Substitutions in a minibinder against arsenate-mycothiol transferase ArsC1

Target, arsenate-mycothiol transferase ArsC1: MTEGRPTVLFLCTHNAGRSQMALGFFTHMAGHRAVAWSGGSEPGHEINPVAVQVMAERGIDITGEYPKPWTDEIVRSADVVVTMGCGDTCPYFPGKRYVNWDLTDPAGRPIEAVRPIRDEIEQRVRGLLAELNITR

Starting binder: SRERRKERLLRRLQRIVEEVFFRLTFRVLREADDNDDVTDDDKEELYAMLQRSYNKMYRRVDAAVDAL

This is the structural model for those sequences.
């Protein structure tokens, strides 16, 4: 499935904040050199507007994204599954690489509180890209 | 109930869309990789287009099932 491109899956509970910001940063930095998806265990109805705003401050447009559930197919196909607060509701496949990022949920928080969450996600995405040896 | 049946239908259709676009993405990028005339910038545009198309289809399936 990963024919020379790693596949990374970003998961959180609602797929409206953390995983969408992570997807946005990852895609922005990796481009076509990796395939990235996101999903939620209990997907919301819309992307968190504050998440859209803080990503726009970094020049990244995530308004085309939509909260969605993860599927067995995509989880099985991923080389790395990054979890961000979905706990016991995240999928588990034996032998698959899982990385957990302990990140504050941005839901309901003002922009001042979301910016640090966005910044931590950016740094963790940079670390992941370095680990995967992905350069633009 | 009617609402439970609609939710099951939505989940099935969304799984189909995800599976199709996952396979399509790798197929398109492989074809682009095999063509010497396709630049790195072209591949970026192709991948971005595929992601937008996936998200658009996913959203439209959700709306269509909701309207039933």
């Amino acid at each position: 499935m990963t024919e020379g491109r790693p596949t990374v899956l970003f998961l959180c509970t609602h797929n409206a904040g953390r995983s969408q910001m992570a997807l946005g940063f990852f895609t922005h930095m990796a481009g076509h050199r990796a395939v990235a998806w996101s999903g939620g265990s209990e997907p919301g109805h819309e992307i968190n507007p504050v998440a859209v705003q803080v990503m726009a401050e970094r020049g990244i447009d995530i308004t085309g994204e939509y909260p969605k559930p993860w599927t067995d197919e995509i989880v099985r196909s991923a080389d790395v599954v990054v979890t961000m607060g979905c706990g016991d509701t995240c999928p588990y496949f034996p032998g698959k690489r899982y990385v957990n990022w302990d990140l504050t949920d941005p839901a309901g928080r003002p922009i001042e509180a979301v910016r640090p969450i966005r910044d931590e996600i950016e740094q963790r995405v940079r670390g992941l890209l370095a680990e995967l040896n992905i350069t633009r | 109930s009617r609402e439970r049946r609609k939710e099951r239908l939505l989940r099935r259709l969304q799984r189909i869309v995800e599976e199709v676009f996952f396979r399509l993405t790798f197929r398109v990028l492989r074809e682009a990789d095999d063509n010497d005339d396709v630049t790195d910038d072209d591949k970026e545009e192709l991948y971005a287009m595929l992601q937008r198309s996936y998200n658009k289809m996913y959203r439209r399936v959700d709306a269509a099932v909701d309207a039933l």

Every structure and binding outcome here is a computed prediction, and none comes from measurement.

Step 1. Arg15→Met/Asp40→Glu alters both binder helices. Arg15, in helix 1, rests against target Thr71, while Asp40, in helix 2, hydrogen-bonds to target His32 and forms a salt bridge with target Arg33. With this pair engineered in, the target is predicted to find the binder an essentially unchanged partner. Met15 keeps the threonine contact, and Glu40 keeps the hydrogen bond but loses the salt bridge, which suggests that the bridge is dispensable. The starting binder remains the working design.

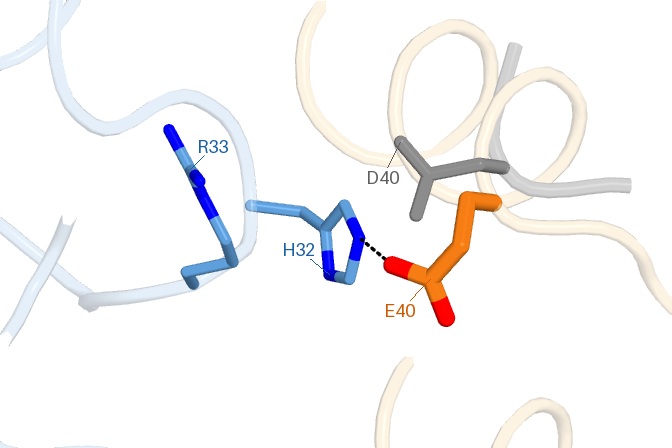
Asp40→Glu beside target His32 and Arg33, with the old side chain gray, the new one orange and target residues blue. Throughout, dashed lines are the polar contacts of just the one model drawn; a bond that most other predictions lack is treated as absent in the text.

Step 2. Asn55→Thr/Arg59→Tyr replaces two hydrogen-bonding residues in helix 2. Asn55 bonds to target Glu65, and Arg59 bonds to the backbone of target Gly64 while touching target Tyr66. If these substitutions were made, binding would probably be compromised. The variant cannot be placed reliably on the target, and neither change can be blamed alone. Both are dropped.

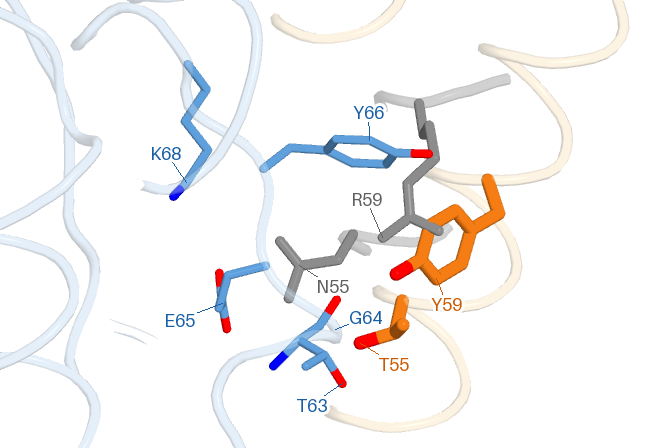
Asn55→Thr/Arg59→Tyr near target Gly64, Glu65 and Tyr66.

Step 3. Tyr47→Glu changes a helix 2 residue that lies against target Gly31, His32 and Val35 and hydrogen-bonds to the backbone of target Ala36. This variant is expected to bind far less avidly than the working design, and is set aside. No dependable complex emerges, but a charged side chain plausibly cannot reproduce the ring's packing and reach.

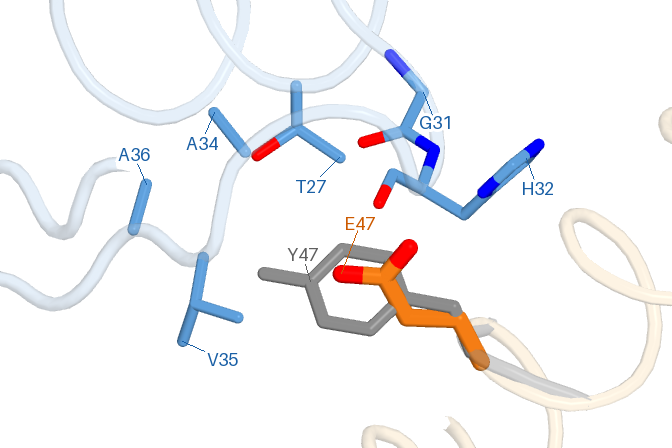
Tyr47→Glu, overlaid on the earlier design's pose, with target Gly31, His32, Val35 and Ala36.

Step 4. Asn55→Arg lengthens the binder residue that hydrogen-bonds to target Glu65. The target is predicted to hold this variant about as tightly as before. Arg55 forms a salt bridge with that glutamate and touches target Gly64, apparently trading one polar interaction for another of similar worth. The working design keeps asparagine.

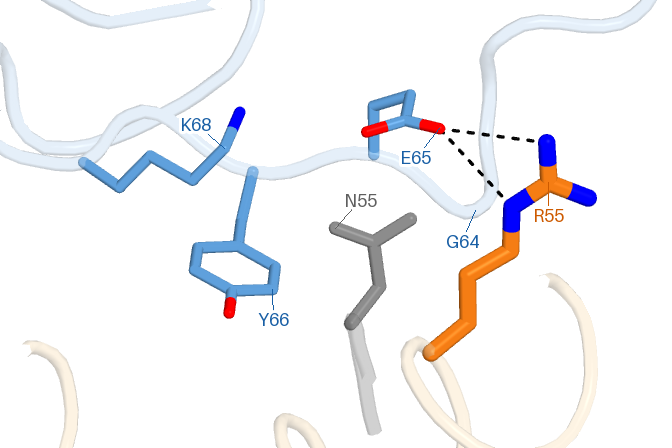
Asn55→Arg with target Gly64 and Glu65.

Step 5. Tyr58→Phe/Arg59→Ala trims two neighbors in helix 2. Tyr58 touches target Tyr66, Lys68 and Pro69, and Arg59 bonds to the backbone of target Gly64. With both changes, predicted binding is about the same. Phe58 still meets target Tyr66 and Lys68, and Ala59 touches target Tyr66, so neither the hydroxyl nor the arginine's hydrogen bond seems essential. The pair is not carried forward.

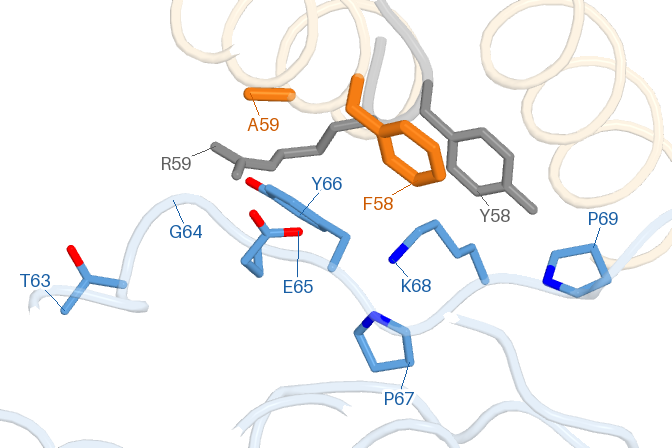
Tyr58→Phe/Arg59→Ala beside target Gly64, Tyr66, Lys68 and Pro69.

Step 6. Tyr47→Phe removes only the hydroxyl from the binder residue that bonds to the backbone of target Ala36. The variant is expected to bind less avidly than the working design. Its position on the target is uncertain, but the result suggests that the hydroxyl contributes something the ring alone cannot. Tyrosine stays.

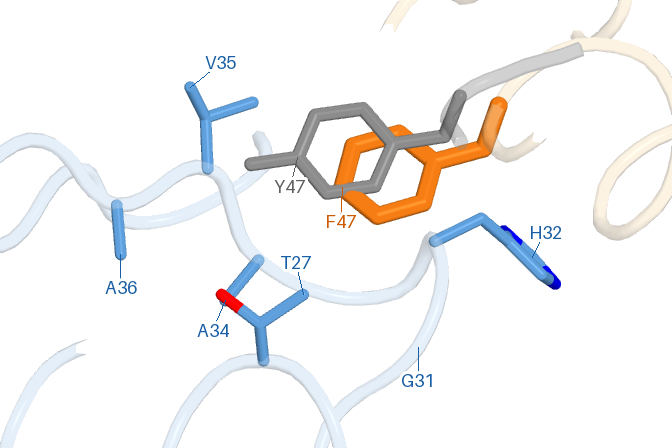
Tyr47→Phe among target Gly31, His32, Val35 and Ala36.

Step 7. Tyr54→Lys replaces a helix 2 ring that leans on target Trp37 and Lys68. With lysine engineered in, the target is predicted to find the binder a tighter partner. Lys54 still touches the tryptophan, although it sits near the like charge of target Lys68, so its own contacts do not explain the gain. A small shift in the binder's seating may, since Gln14 and Arg15 now reach target Pro69, and Glu19 reaches target Thr71. This variant becomes the working design.

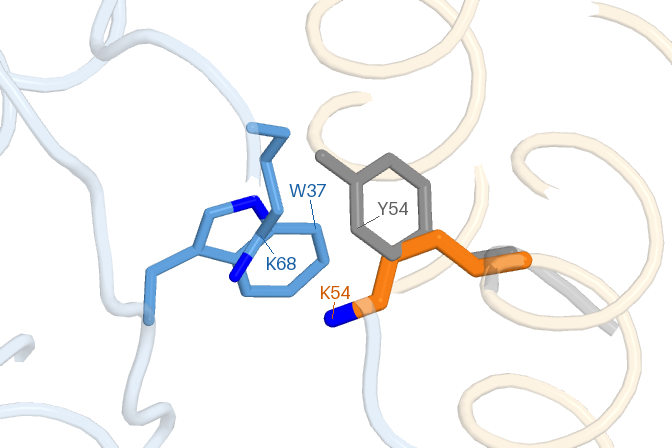
Tyr54→Lys with target Trp37 and Lys68.

Step 8. Asp33→Ile/Asp62→Gly removes two binder carboxylates. Asp33, in helix 1, forms a salt bridge with target Arg5, and Asp62, in helix 2, hydrogen-bonds to target His45 and Tyr66. If both were replaced, binding would be expected to suffer severely. There is no trustworthy placement to inspect. Lost polar contacts or a helix loosened by glycine could be responsible, but the effects cannot be separated. Both aspartates stay.

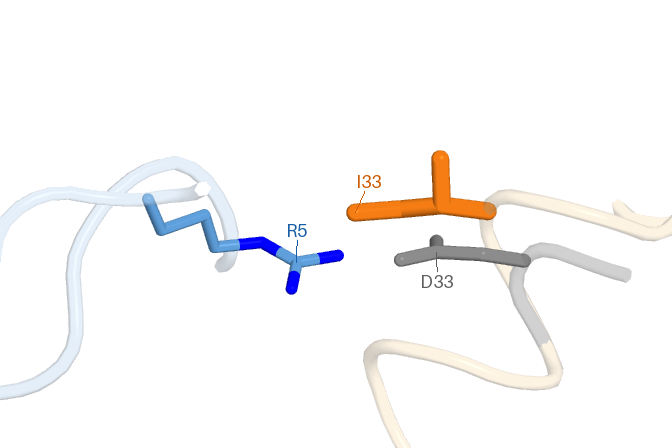
Asp33→Ile beside target Arg5.

Step 9. Leu29→Asp puts a negative charge in helix 1 where leucine rests against target Arg5. The variant is predicted to bind far less avidly than the working design, and is discarded. No clear binding arrangement emerges. Although aspartate looks like a natural partner for arginine, the leucine's nonpolar packing probably matters more here than an opposite charge.

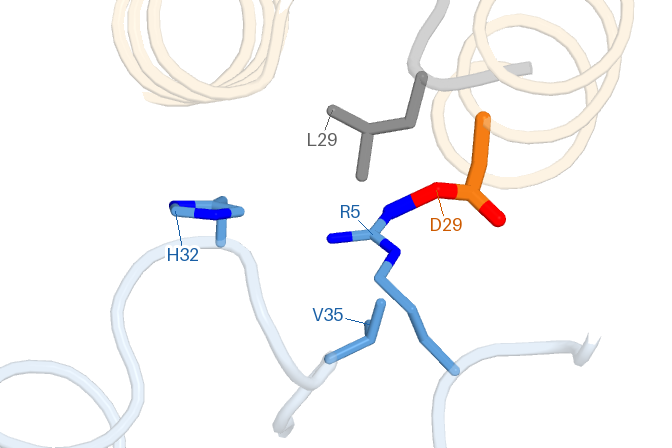
Leu29→Asp near target Arg5, His32 and Val35.

Step 10. Tyr58→Asp exchanges the binder ring lying against target Tyr66 and Lys68 for a short acid. The target is expected to find this variant a much looser partner. Its contacts cannot be modelled with confidence, but aspartate likely offers too little nonpolar surface to the target's ring and lysine chain. The working design is unchanged.

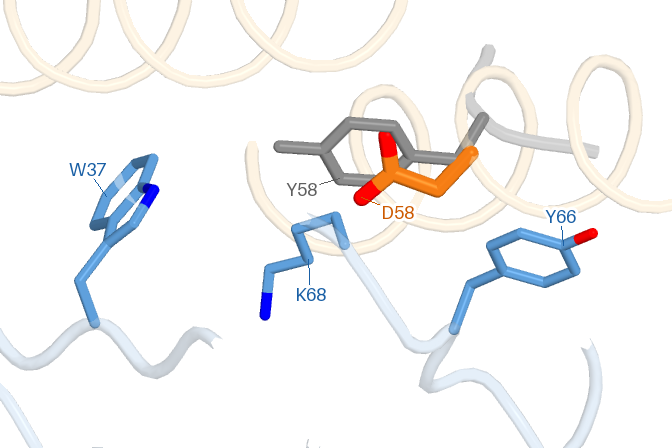
Tyr58→Asp, overlaid on the earlier design's pose, with target Trp37, Tyr66 and Lys68.

Step 11. Leu29→Val keeps the binder residue next to target Arg5 nonpolar while shortening it. If this change were made, predicted binding would be badly compromised. The modelled complex is unreliable, but hydrophobicity alone appears insufficient, perhaps because valine has less reach and its β-branching suits a helix less well. Leucine is retained.

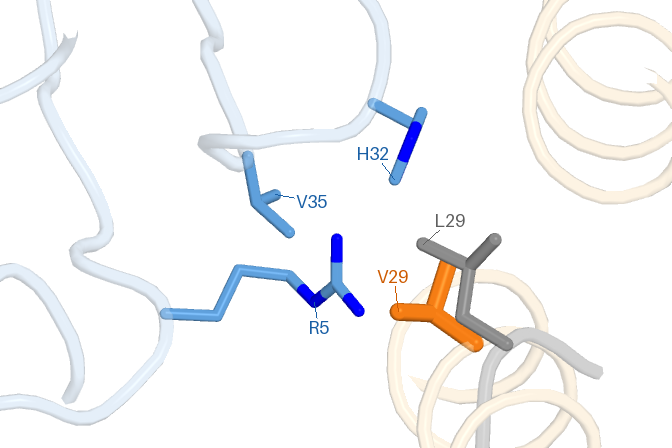
Leu29→Val near target Arg5, His32 and Val35.

Step 12. Leu29→Gly removes the side chain touching target Arg5 altogether. This binder is expected to bind much less avidly than the working design, and is not kept. It finds no convincing seat on the target, plausibly because glycine both gives up the packing and makes the helix more flexible.

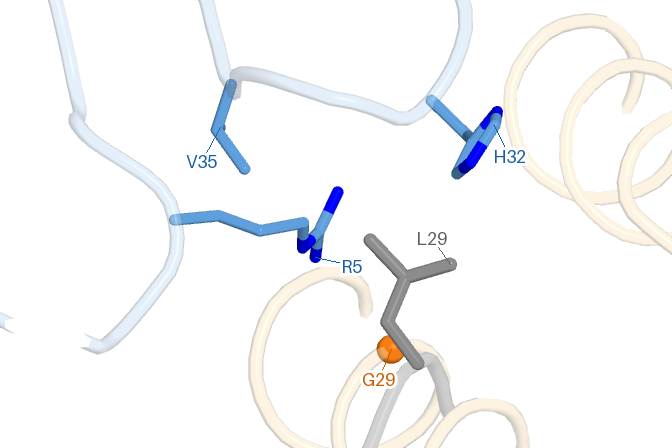
Leu29→Gly near target Arg5, His32 and Val35.

Step 13. Arg15→Val shortens a helix 1 residue that lies along target Pro69 and Thr71. With valine in place, the target is predicted to find the binder a far looser partner. Val15 still touches both residues, so the local contacts do not account for the drop. Elsewhere, binder Glu18 loses target Thr71 and binder Asp40 loses target His32. Since methionine is tolerated within the pair in step 1, a long, helix-friendly side chain may matter more than charge. Arginine stays.

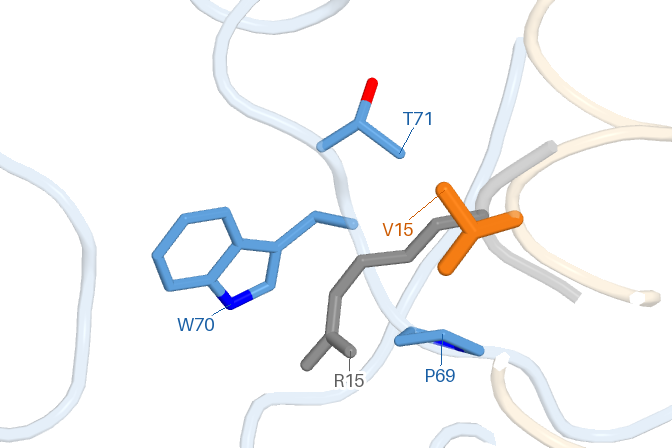
Arg15→Val with target Pro69, Trp70 and Thr71.

Step 14. Phe21→Ile/Lys43→His changes a helix 1 ring touching target Trp37 and a helix 2 lysine that meets target His32, close to the like charge of target Arg5. If both were made, binding would be expected to weaken sharply. With no reliable complex, the cause is unclear, and lost packing at either site could contribute. The pair is dropped.

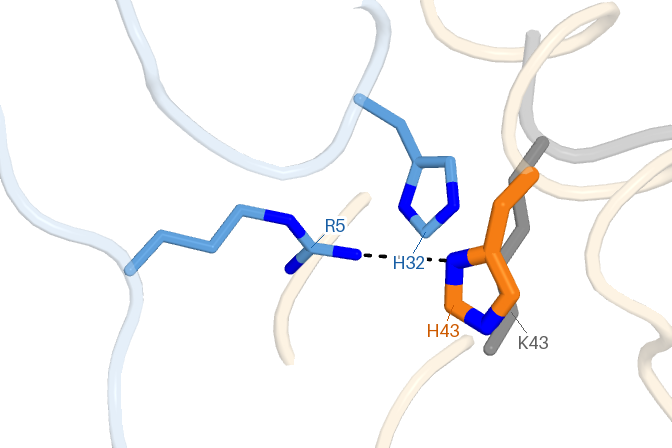
Lys43→His beside target Arg5 and His32.

Step 15. Glu19→Val replaces a helix 1 acid that touches target Thr71 and the similarly charged target Glu73. This variant is predicted to bind more avidly than the working design. Val19 keeps both contacts, and binder Arg11 gains one with target Pro69. The likely benefit is that packing survives while the repulsion between two carboxylates disappears. Val19 joins Lys54 in the working design.

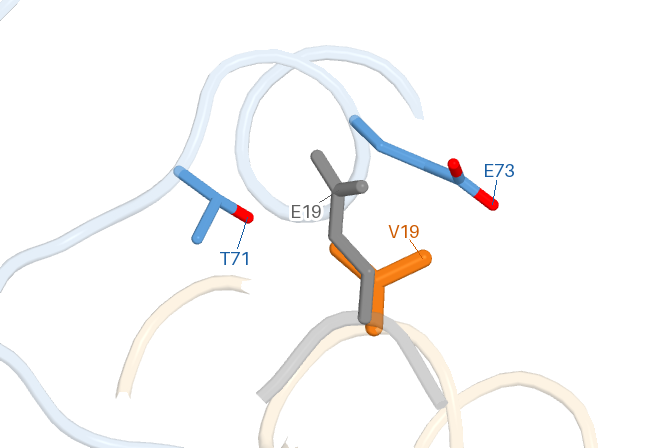
Glu19→Val with target Thr71 and Glu73.

Step 16. Glu18→His alters the adjacent binder acid, which rests against target Lys68 and Thr71. The target is expected to find this variant a looser partner. His18 touches target Trp37, Thr71 and Ile74 but leaves the lysine, while binder Arg11 loses its hold on target Gly44 and Pro69. A negative charge near target Lys68 may help seat this end of the helix. Glutamate is kept.

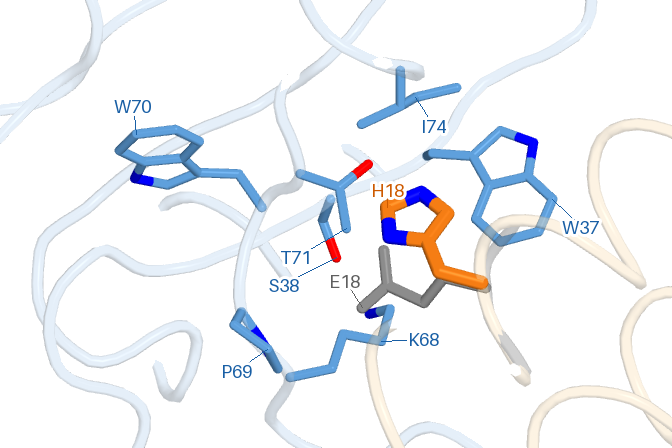
Glu18→His among target Trp37, Lys68, Thr71 and Ile74.

Step 17. Leu29→Arg places a long, positive side chain where the binder meets target Arg5. With this substitution, computed binding is greatly compromised, and no credible arrangement is found. Charge repulsion may contribute, but the explanation common to all four replacements is probably the loss of leucine's particular fit. The working design is unchanged.

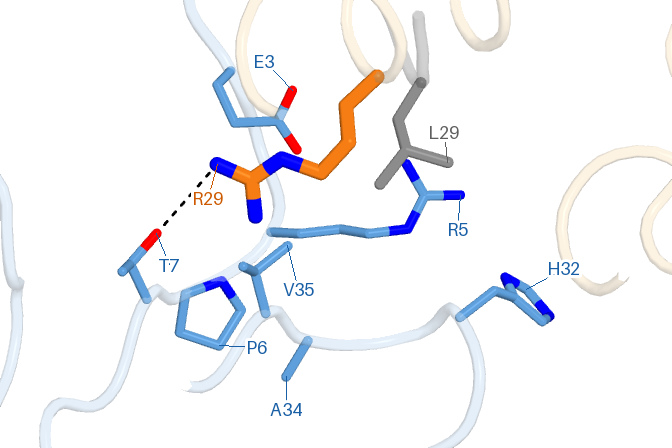
Leu29→Arg near target Arg5, Thr7, His32 and Val35.

Step 18. Glu44→Asp/Tyr58→Leu shrinks two helix 2 residues. Glu44 touches target Gly31 and His32, bonds to the latter's backbone and forms a salt bridge with target Arg136, while Tyr58 lies against target Tyr66 and Lys68. The variant is expected to bind more avidly than the working design. Asp44 keeps both polar interactions with less packing, Leu58 keeps both of the ring's partners, and binder Asp62 gains a hydrogen bond to target His45. Smaller side chains may let the helix settle better, although neither substitution can be credited alone. Both are carried forward.

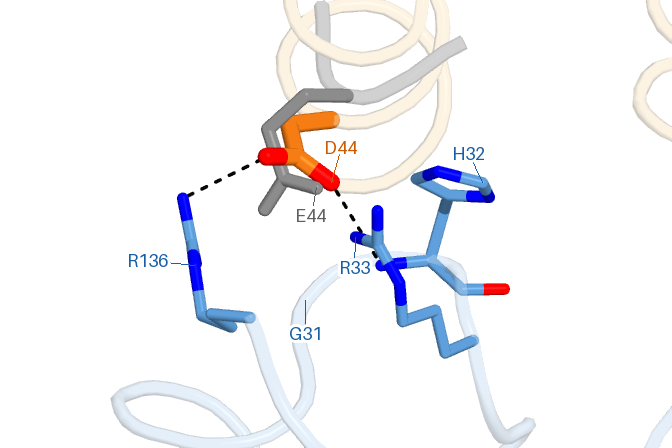
Glu44→Asp with target Gly31, His32, Arg33 and Arg136.

The best design overall carries Glu19→Val/Glu44→Asp/Tyr54→Lys/Tyr58→Leu and is predicted to bind far better than the starting binder, with a confidently modelled interface.

Its sequence: SRERRKERLLRRLQRIVEVVFFRLTFRVLREADDNDDVTDDDKDELYAMLQRSKNKMLRRVDAAVDAL

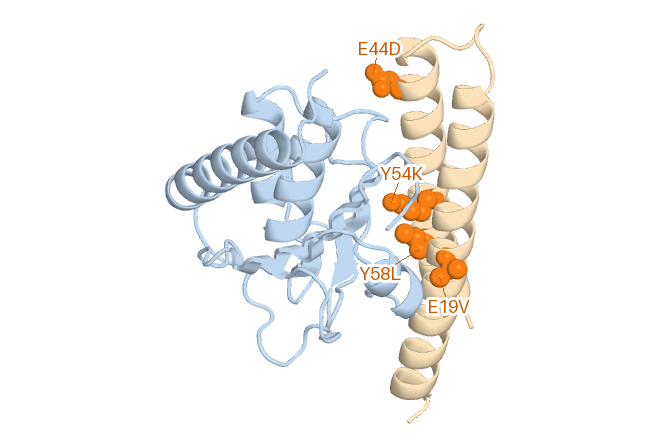
The final complex, with the target pale blue, the binder pale orange and side chains that differ from the start as orange spheres.

On the binder's first helix, the predictions favor leucine at 29 against target Arg5, a long side chain at 15 over target Pro69 and Thr71, glutamate over histidine at 18, and uncharged valine at 19 beside target Glu73. Binder Phe22 and Phe26 supply further packing around target Val35, although neither is varied here.

On the second helix, they favor tyrosine at 47, hydroxyl included, for the backbone of target Ala36, and lysine over tyrosine at 54 against target Trp37. Position 58 appears to need nonpolar bulk, aromatic or aliphatic, against target Tyr66 and Lys68. The best model also has binder aspartates at 33, 44 and 62, paired respectively with target Arg5, Arg136 and His45, though these positions are only ever changed alongside others. Binder positions 40, 55 and 59 tolerate some substitutions.

The predictions disfavor replacing binder Leu29, putting acids at 47 or 58, shortening 15 to valine, and leaving a negative charge at 19. A charged target residue nearby is not reason enough to give up nonpolar packing for the opposite charge.